Side-chain recognition between a minibinder and a TetR family regulator

A lone tryptophan, with its broad aromatic ring, sits on a helix of the target, a TetR family transcriptional regulator from Streptomycetaceae. Its partner here is a helical minibinder of 69 residues.

Target sequence: MTGEPAPATDRPAPATTRPARDPASARRRRAPRGSLNRERVLTAAVDLLDHAGPDAFTMRALATRLGVGTMAVYSHFRGKDEIVDAVRERLFGEVELPPRGSGATPREEARALCLAVYRLLAEHPSVLRLVTVRPVHGDEGTAVVDRLLGLMLRAGLGRRDAARAQTALMQYTVGSALWAARGRQAAACAPRATAAPGKPVDPGDSEEPGASGDLGTPAGSDRATRLRARLAALPAERYPYLTDLADEVAAAQNGRDHGTEQYEHGLDALLDGLLAGAGQG

Starting binder sequence: DDDDDGFLSEKEKQAYSLFKSYKDVYDMLKERGSDEAAEIILSSFIEIFLYLFGDDLEDELEYFLRLFS

The two are predicted to dock like this:
Amino acid sequence: MTGEPAPATDRPAPATTRPARDPASARRRRAPRGSLNRERVLTAAVDLLDHAGPDAFTMRALATRLGVGTMAVYSHFRGKDEIVDAVRERLFGEVELPPRGSGATPREEARALCLAVYRLLAEHPSVLRLVTVRPVHGDEGTAVVDRLLGLMLRAGLGRRDAARAQTALMQYTVGSALWAARGRQAAACAPRATAAPGKPVDPGDSEEPGASGDLGTPAGSDRATRLRARLAALPAERYPYLTDLADEVAAAQNGRDHGTEQYEHGLDALLDGLLAGAGQG
Amino acid sequence: DDDDDGFLSEKEKQAYSLFKSYKDVYDMLKERGSDEAAEIILSSFIEIFLYLFGDDLEDELEYFLRLFS
Repeated sequence: MTGEPAPATDRPAPATTRPARDPASARRRRAPRGSLNRERVLTAAVDLLDHAGPDAFTMRALATRLGVGTMAVYSHFRGKDEIVDAVRERLFGEVELPPRGSGATPREEARALCLAVYRLLAEHPSVLRLVTVRPVHGDEGTAVVDRLLGLMLRAGLGRRDAARAQTALMQYTVGSALWAARGRQAAACAPRATAAPGKPVDPGDSEEPGASGDLGTPAGSDRATRLRARLAALPAERYPYLTDLADEVAAAQNGRDHGTEQYEHGLDALLDGLLAGAGQG
Repeated sequence: DDDDDGFLSEKEKQAYSLFKSYKDVYDMLKERGSDEAAEIILSSFIEIFLYLFGDDLEDELEYFLRLFS
């Protein structure tokens, strides 16, 4: 089962535009200020995918979020799959390519590019699903891959090793982002799963009041403190190293930058290994 | 597991392709003595494999992991 029974029925059927069921209603529904365009659709799609997940992503839900009729969304995109591809392309377009001629070495430029991709993926779980085994298609995603490949060549790798290095760097970056996303989901679900089981969506409620004390700072710190305490309480006779190193393990898994420091450490080790012997052949 | 006459399902083809790509890089790093980088690649393979295939290909994952050791 593909899990996405997105058959051709999601596409507008035959080519003829069908008149609105109520022409008078269509005439009275003026587009709001800042009329619908591709960018507004994509911004709403990013928000919907990232916050409500891919199962909640439908053309109807997107139109509702935008305050328009479903046909207005179809006037910009043929269907759900095209919107998802366009979201991916827009987000990869936000990756800052290292400036040329800055004096940075190819290693430094590759490091910066990989870190930018990591942050993109860690911030947008919807994109993670799209980039794993399937190649990134489109101009913006291809440009990132092409740039990284060129940097590996400039670092002195032969053609085959440069392709392998580019692949390895993306593989590591995706895997690290998956780990980071899993940690954020666990933290978000655990507190809310116990606190608010029966209130799915309420436009009047802005935020859960009991959690507001953690305004973007203490969630990772509290998690690290709880993890440290759990590890330290293990029977040391059975788990001597986890109990002895509880502080270090908890810090490694729950840094205040949500694992970015651990990603960077592994990235440096990977770059050292990939570039070992560069320029020798 | 349901390989008959050498035919693989699409998931099995994808899993094998993923393994080959990671194995090639892992072997290169081990050959260079870059053991930490090689283990980083192995860890990434496991994370992505589980994300893509979950429990569907557990036997295949175990088989692949033996080939890294």

All structures and binding outcomes below come from computational prediction, and none is measured. Each candidate is made from, and compared with, the best design so far, called the parent sequence.

The first candidate makes two substitutions in binder helix 3, I48T and Y51D. The starting design has no reliable placement on the target, so neither old residue has assignable contacts. The candidate ranks worse and is set aside. Its placement is also uncertain, leaving no contacts to explain the result.

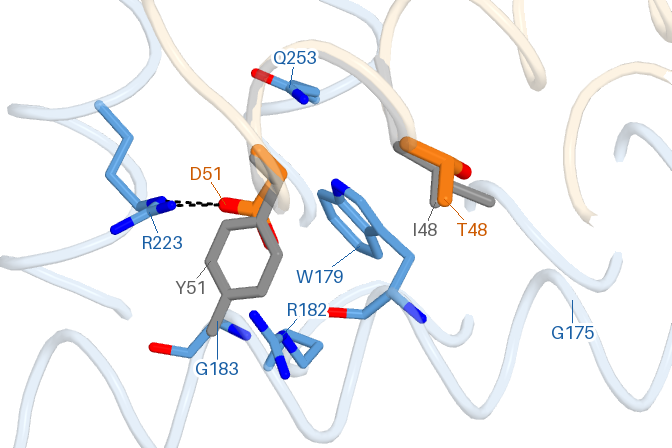
I48T and Y51D near target G175, W179 and R182, with the old binder laid onto the new pose, old side chains in gray, new ones in orange and target residues in blue. Each close-up shows one of several predicted models, with close polar atoms joined by dashes; only those that persist from model to model count as bonds in the text.

E47L replaces a glutamate of helix 3, whose partners are likewise unknown, with leucine. Predicted affinity is about unchanged, and the starting design remains the parent sequence. Trading this charge for a hydrocarbon side chain is not enough to settle the binder on the target.

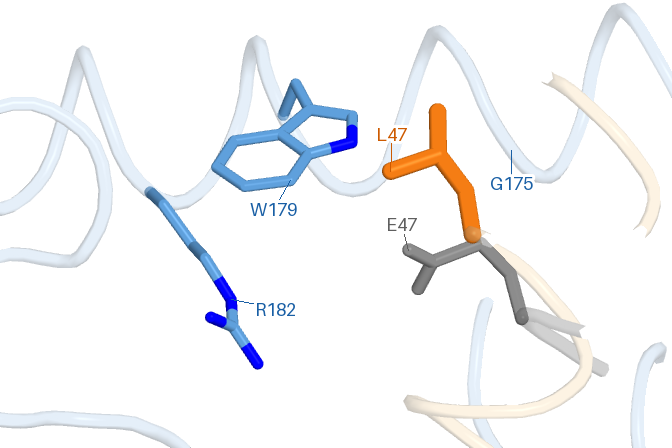
E47L, shown with target G175, W179 and R182.

Y22F removes the hydroxyl from a tyrosine in helix 2, again a residue without defined contacts. The candidate is a better predicted binder and becomes the parent sequence. The complex now has a definite arrangement, with binder F22 resting against target Q171. The ring may fit more easily without a hydroxyl that needs water or a hydrogen-bond partner.

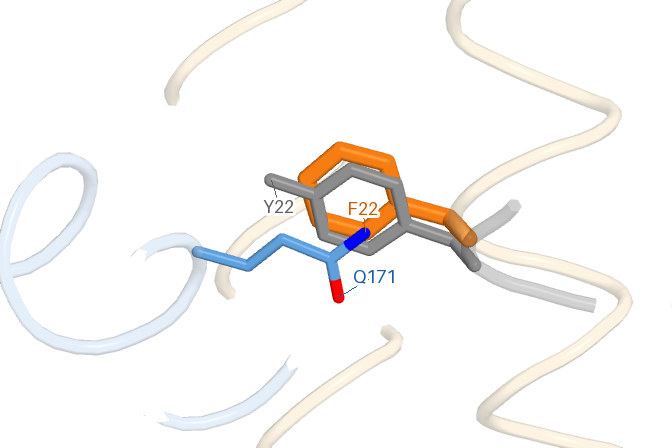
Y22F beside target Q171.

L50E puts a carboxylate on helix 3, where the leucine has no lasting contact with the target. The substitution is predicted to be harmless but brings no gain, and it is not kept. Binder E50 does form a salt bridge with target R182. The attraction perhaps only repays the cost of drawing both charges out of water.

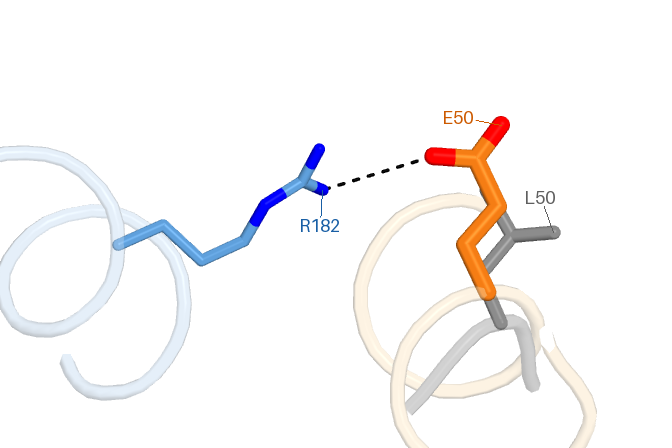
L50E with target R182.

Binder Y51, also in helix 3, lies against target R129, T132 and L178, and Y51M exchanges its ring for a flexible thioether chain. Predicted affinity falls, so the tyrosine stays. The candidate cannot be placed reliably, which suggests that a broad, rigid ring spans these target residues in a way methionine cannot.

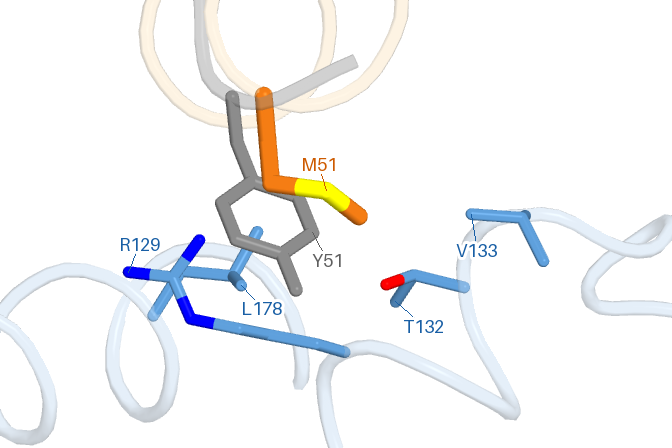
Y51M among target R129, T132, V133 and L178.

R32V shortens an arginine in helix 2 that hydrogen-bonds to the backbone of target L274 and A276. The predicted effect is strongly negative, and the parent sequence stands. No dependable binding arrangement remains. These target residues lie where a helix gives way to a loop, and helix ends of this kind expose carbonyl oxygens. Arginine probably anchors the binder by reaching them, whereas a valine side chain has no hydrogen bond to donate.

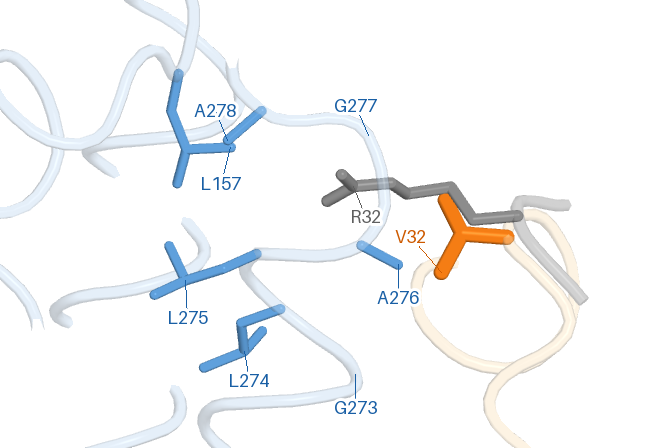
R32V with target L157 and the stretch from G273 to A278.

I40E and E47F come together in helix 3. Binder I40 rests on target Y172, G266 and A269, while binder E47 lies against target W179 and forms a salt bridge with R182. The candidate ranks far worse and is discarded. Its position on the target becomes uncertain. Burying a charge in the largely nonpolar surroundings of position 40 is a plausible cause, though the lost salt bridge or the bulky phenylalanine may contribute.

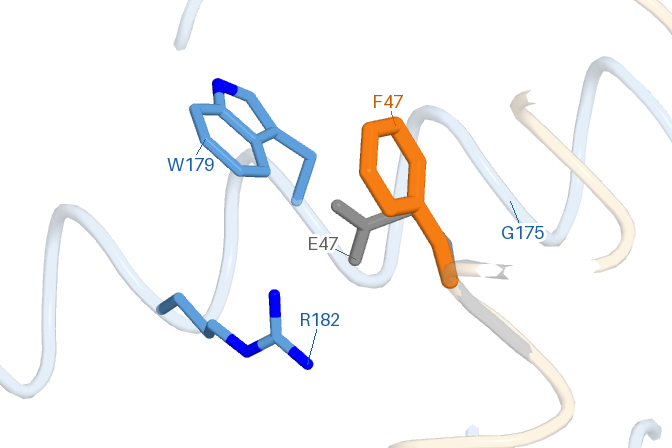
E47F near target G175, W179 and R182, with the candidate laid onto the earlier design's pose.

The next candidate pairs R32L in helix 2 with L52I in helix 3. The arginine bonds to the target backbone at L274 and A276, and the leucine touches target T132 and V133. Predicted affinity falls sharply, and neither substitution is kept. The complex again loses its definition. Leucine, like valine, cannot replace the arginine's hydrogen bonds, which could account for the result, but the share due to L52I is unknown.

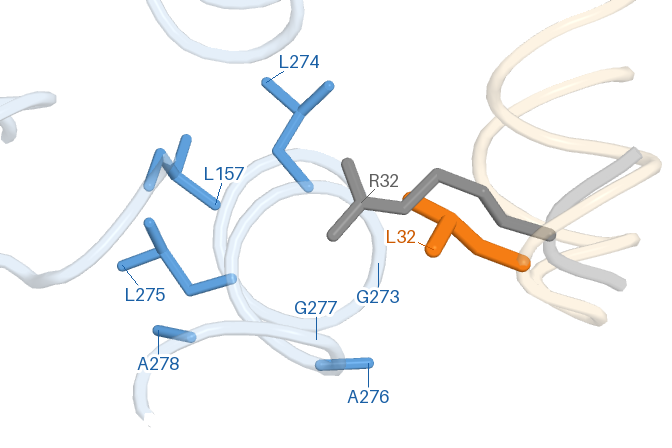
R32L, shown with target L157, L274, L275 and A276.

V25T in helix 2 is combined with S43N in helix 3. Binder V25 touches target A168, and S43 has no regular partner. The pair is predicted to be helpful, and both enter the parent sequence. T25 keeps the contact with A168 and also meets target Q171, forming a hydrogen bond, while N43 stays unengaged. Threonine offers nearly the shape of valine with an added polar group, making it the likelier contributor, although neither substitution is tested alone.

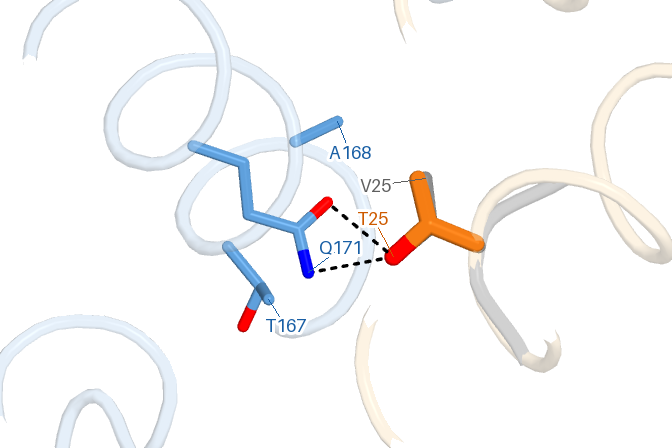
V25T near target T167, A168 and Q171, with the old binder laid onto the new pose.

M28W enlarges a helix 2 methionine that sits against target R164 and L274. Predicted affinity rises, and the tryptophan is carried forward. W28 retains both neighbors, extends to target D161 and A165, and hydrogen-bonds to D161. The indole seems suited to this mixed patch because it combines a wide face with an NH donor. Nearby adjustments may matter too: binder R32 regains a backbone bond to target A276 that the parent sequence lacks, binder I40 reaches target L270, and binder L29 leaves target L274.

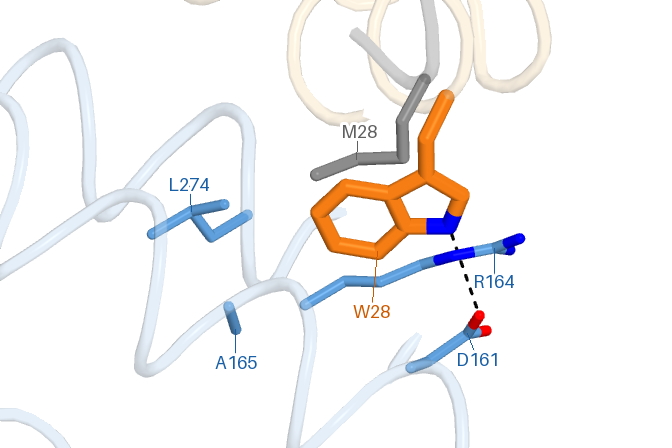
M28W among target D161, R164, A165 and L274.

In helix 4, L65F alters a leucine that touches target L234 and makes a backbone hydrogen bond to target Y239. The candidate ranks about level with the parent sequence and is not adopted. F65 has no persistent contact with the target, so the leucine's interactions appear to contribute little.

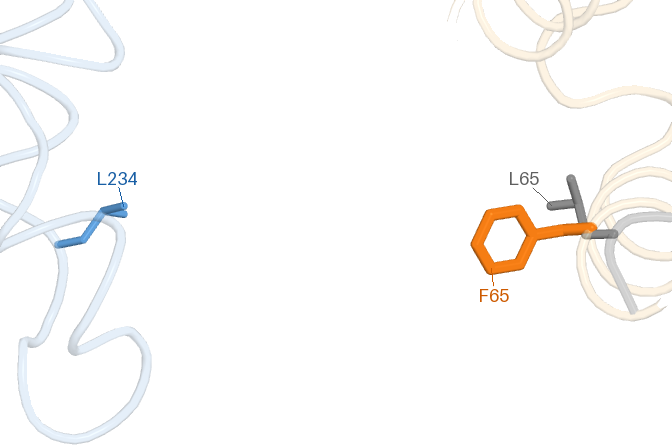
L65F beside target L234.

W28E and E36D change helices 2 and 3, respectively. The tryptophan covers target D161, R164, A165 and L274, and binder E36 leans on target A269. The result is a far poorer predicted binder, and it is dropped. It has no trustworthy placement. A glutamate at position 28 would give up the ring's packing and bring negative charge close to D161, a likely explanation, though the shortening at position 36 cannot be excluded.

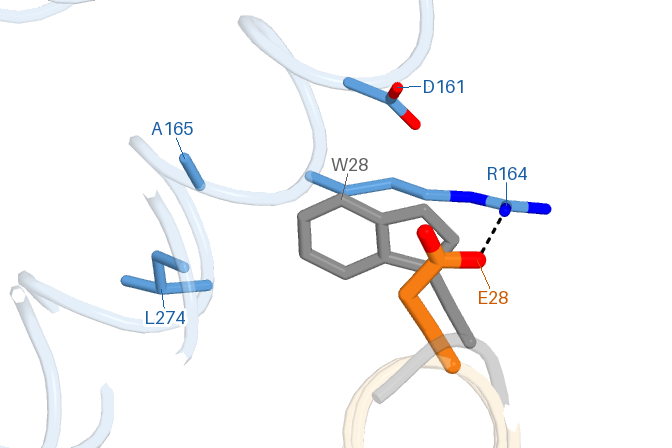
W28E with target D161, R164, A165 and L274.

E62V in helix 4 accompanies S69E at the binder's tail. The old residues only graze target A233 and R238, respectively. The predicted effect is neutral, and the parent sequence is unchanged. Neither new side chain holds a contact, adding to the impression that this end of the binder is peripheral.

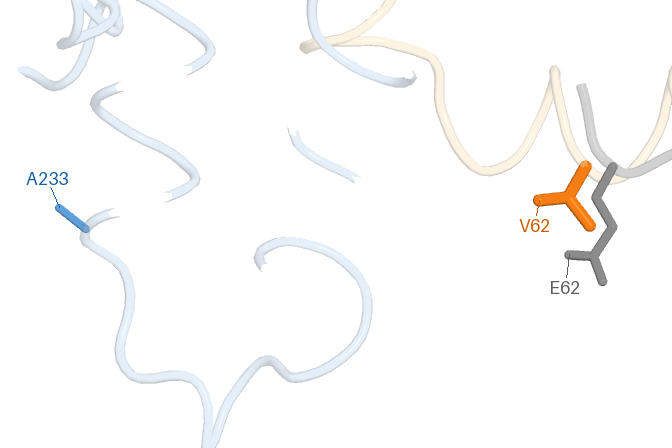
E62V near target A233.

S44V places a branched side chain in helix 3, where serine just brushes target Q171 and Y172. The substitution is predicted to be harmful, so serine is retained. V44 presses against target Y172 and G175, yet the closer contact does not pay. The helices may approach too closely here to accept valine without disturbing the surrounding fit.

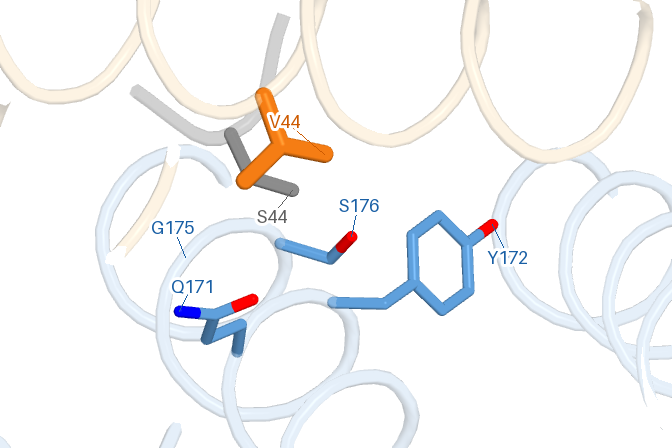
S44V with target Q171, Y172, G175 and S176.

E47I and L50R both lie in helix 3. In the current parent sequence, binder E47 touches target W179 without its earlier salt bridge, and binder L50 now touches target R230. The candidate ranks better, and both substitutions are kept. I47 lies across target G175 and W179, while R50 finds no steady partner. Isoleucine plausibly fills the space that glycine leaves beside the indole, but its effect is not separated from that of L50R. Nor is a nonpolar residue here sufficient, since E47L makes no difference to the starting design.

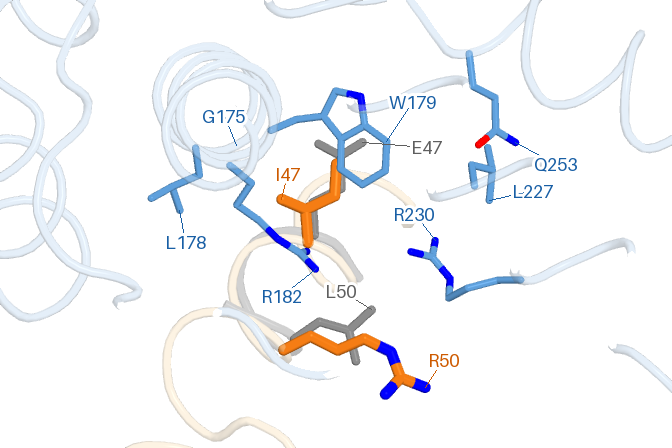
E47I and L50R, shown with target G175, L178, W179, R182 and R230.

S34A, in the loop between helices 2 and 3, is paired with E36K. Binder S34 touches target G273 and hydrogen-bonds to its backbone, and binder E36 rests on target A269. Predicted affinity holds about steady, and the pair is not retained. A34 loses the hydrogen bond but stays against G273, and K36 still meets A269. Unless the two effects cancel, neither that bond nor the sign of the charge seems important.

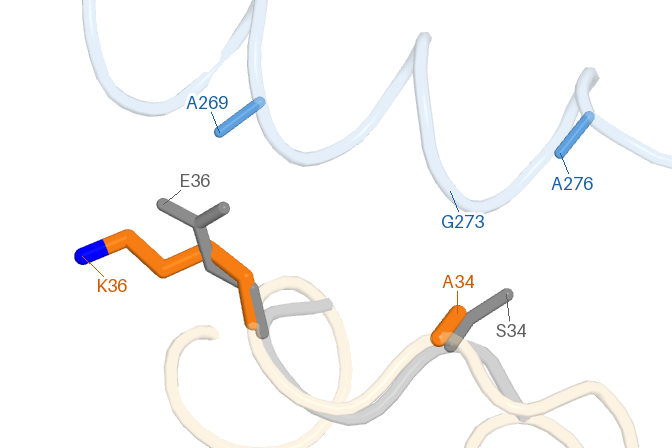
S34A and E36K with target A269, G273 and A276.

The best design overall carries Y22F, V25T, M28W, S43N, E47I and L50R. It ranks far better than the starting design, and its interface is predicted with confidence.

Final binder sequence: DDDDDGFLSEKEKQAYSLFKSFKDTYDWLKERGSDEAAEIILNSFIIIFRYLFGDDLEDELEYFLRLFS

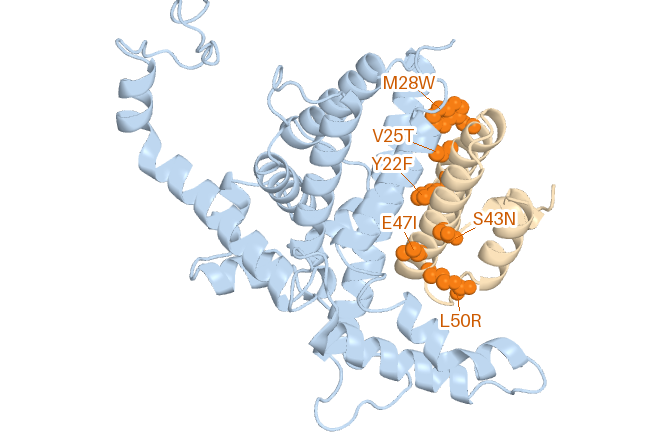
The whole final complex, with the target in pale blue, the binder in pale orange and the side chains that differ from the start as orange spheres.

The predictions favor a binder that engages this target mainly through helices 2 and 3. Helix 2 combines packing with well-placed hydrogen bonds. It does best with phenylalanine at 22 against target Q171, tryptophan at 28 across target D161, R164, A165 and L274, and probably threonine at 25, also facing Q171. Arginine is favored at 32, where it bonds to the target backbone at L274 and A276 and, in the final model, forms a salt bridge with D161.

Helix 3 presents a mostly nonpolar face. The favored arrangement has isoleucine at 40 against target Y172, A269 and L270, a small serine at 44, and isoleucines at 47 and 48 around target G175. Tyrosine at 51 and leucine at 52 reach the patch around target T132. Among these positions, single substitutions support the choice only at 44 and 51. Positions 34, 36 and 50 and the binder's C-terminal end appear more tolerant.

The predictions argue against an aliphatic replacement for R32, loss of the ring at 51 and added bulk at 44. Acidic residues at 28 and 40 are also disfavored, on the evidence of paired substitutions. An extra salt bridge or a closer contact does not by itself make a better predicted binder.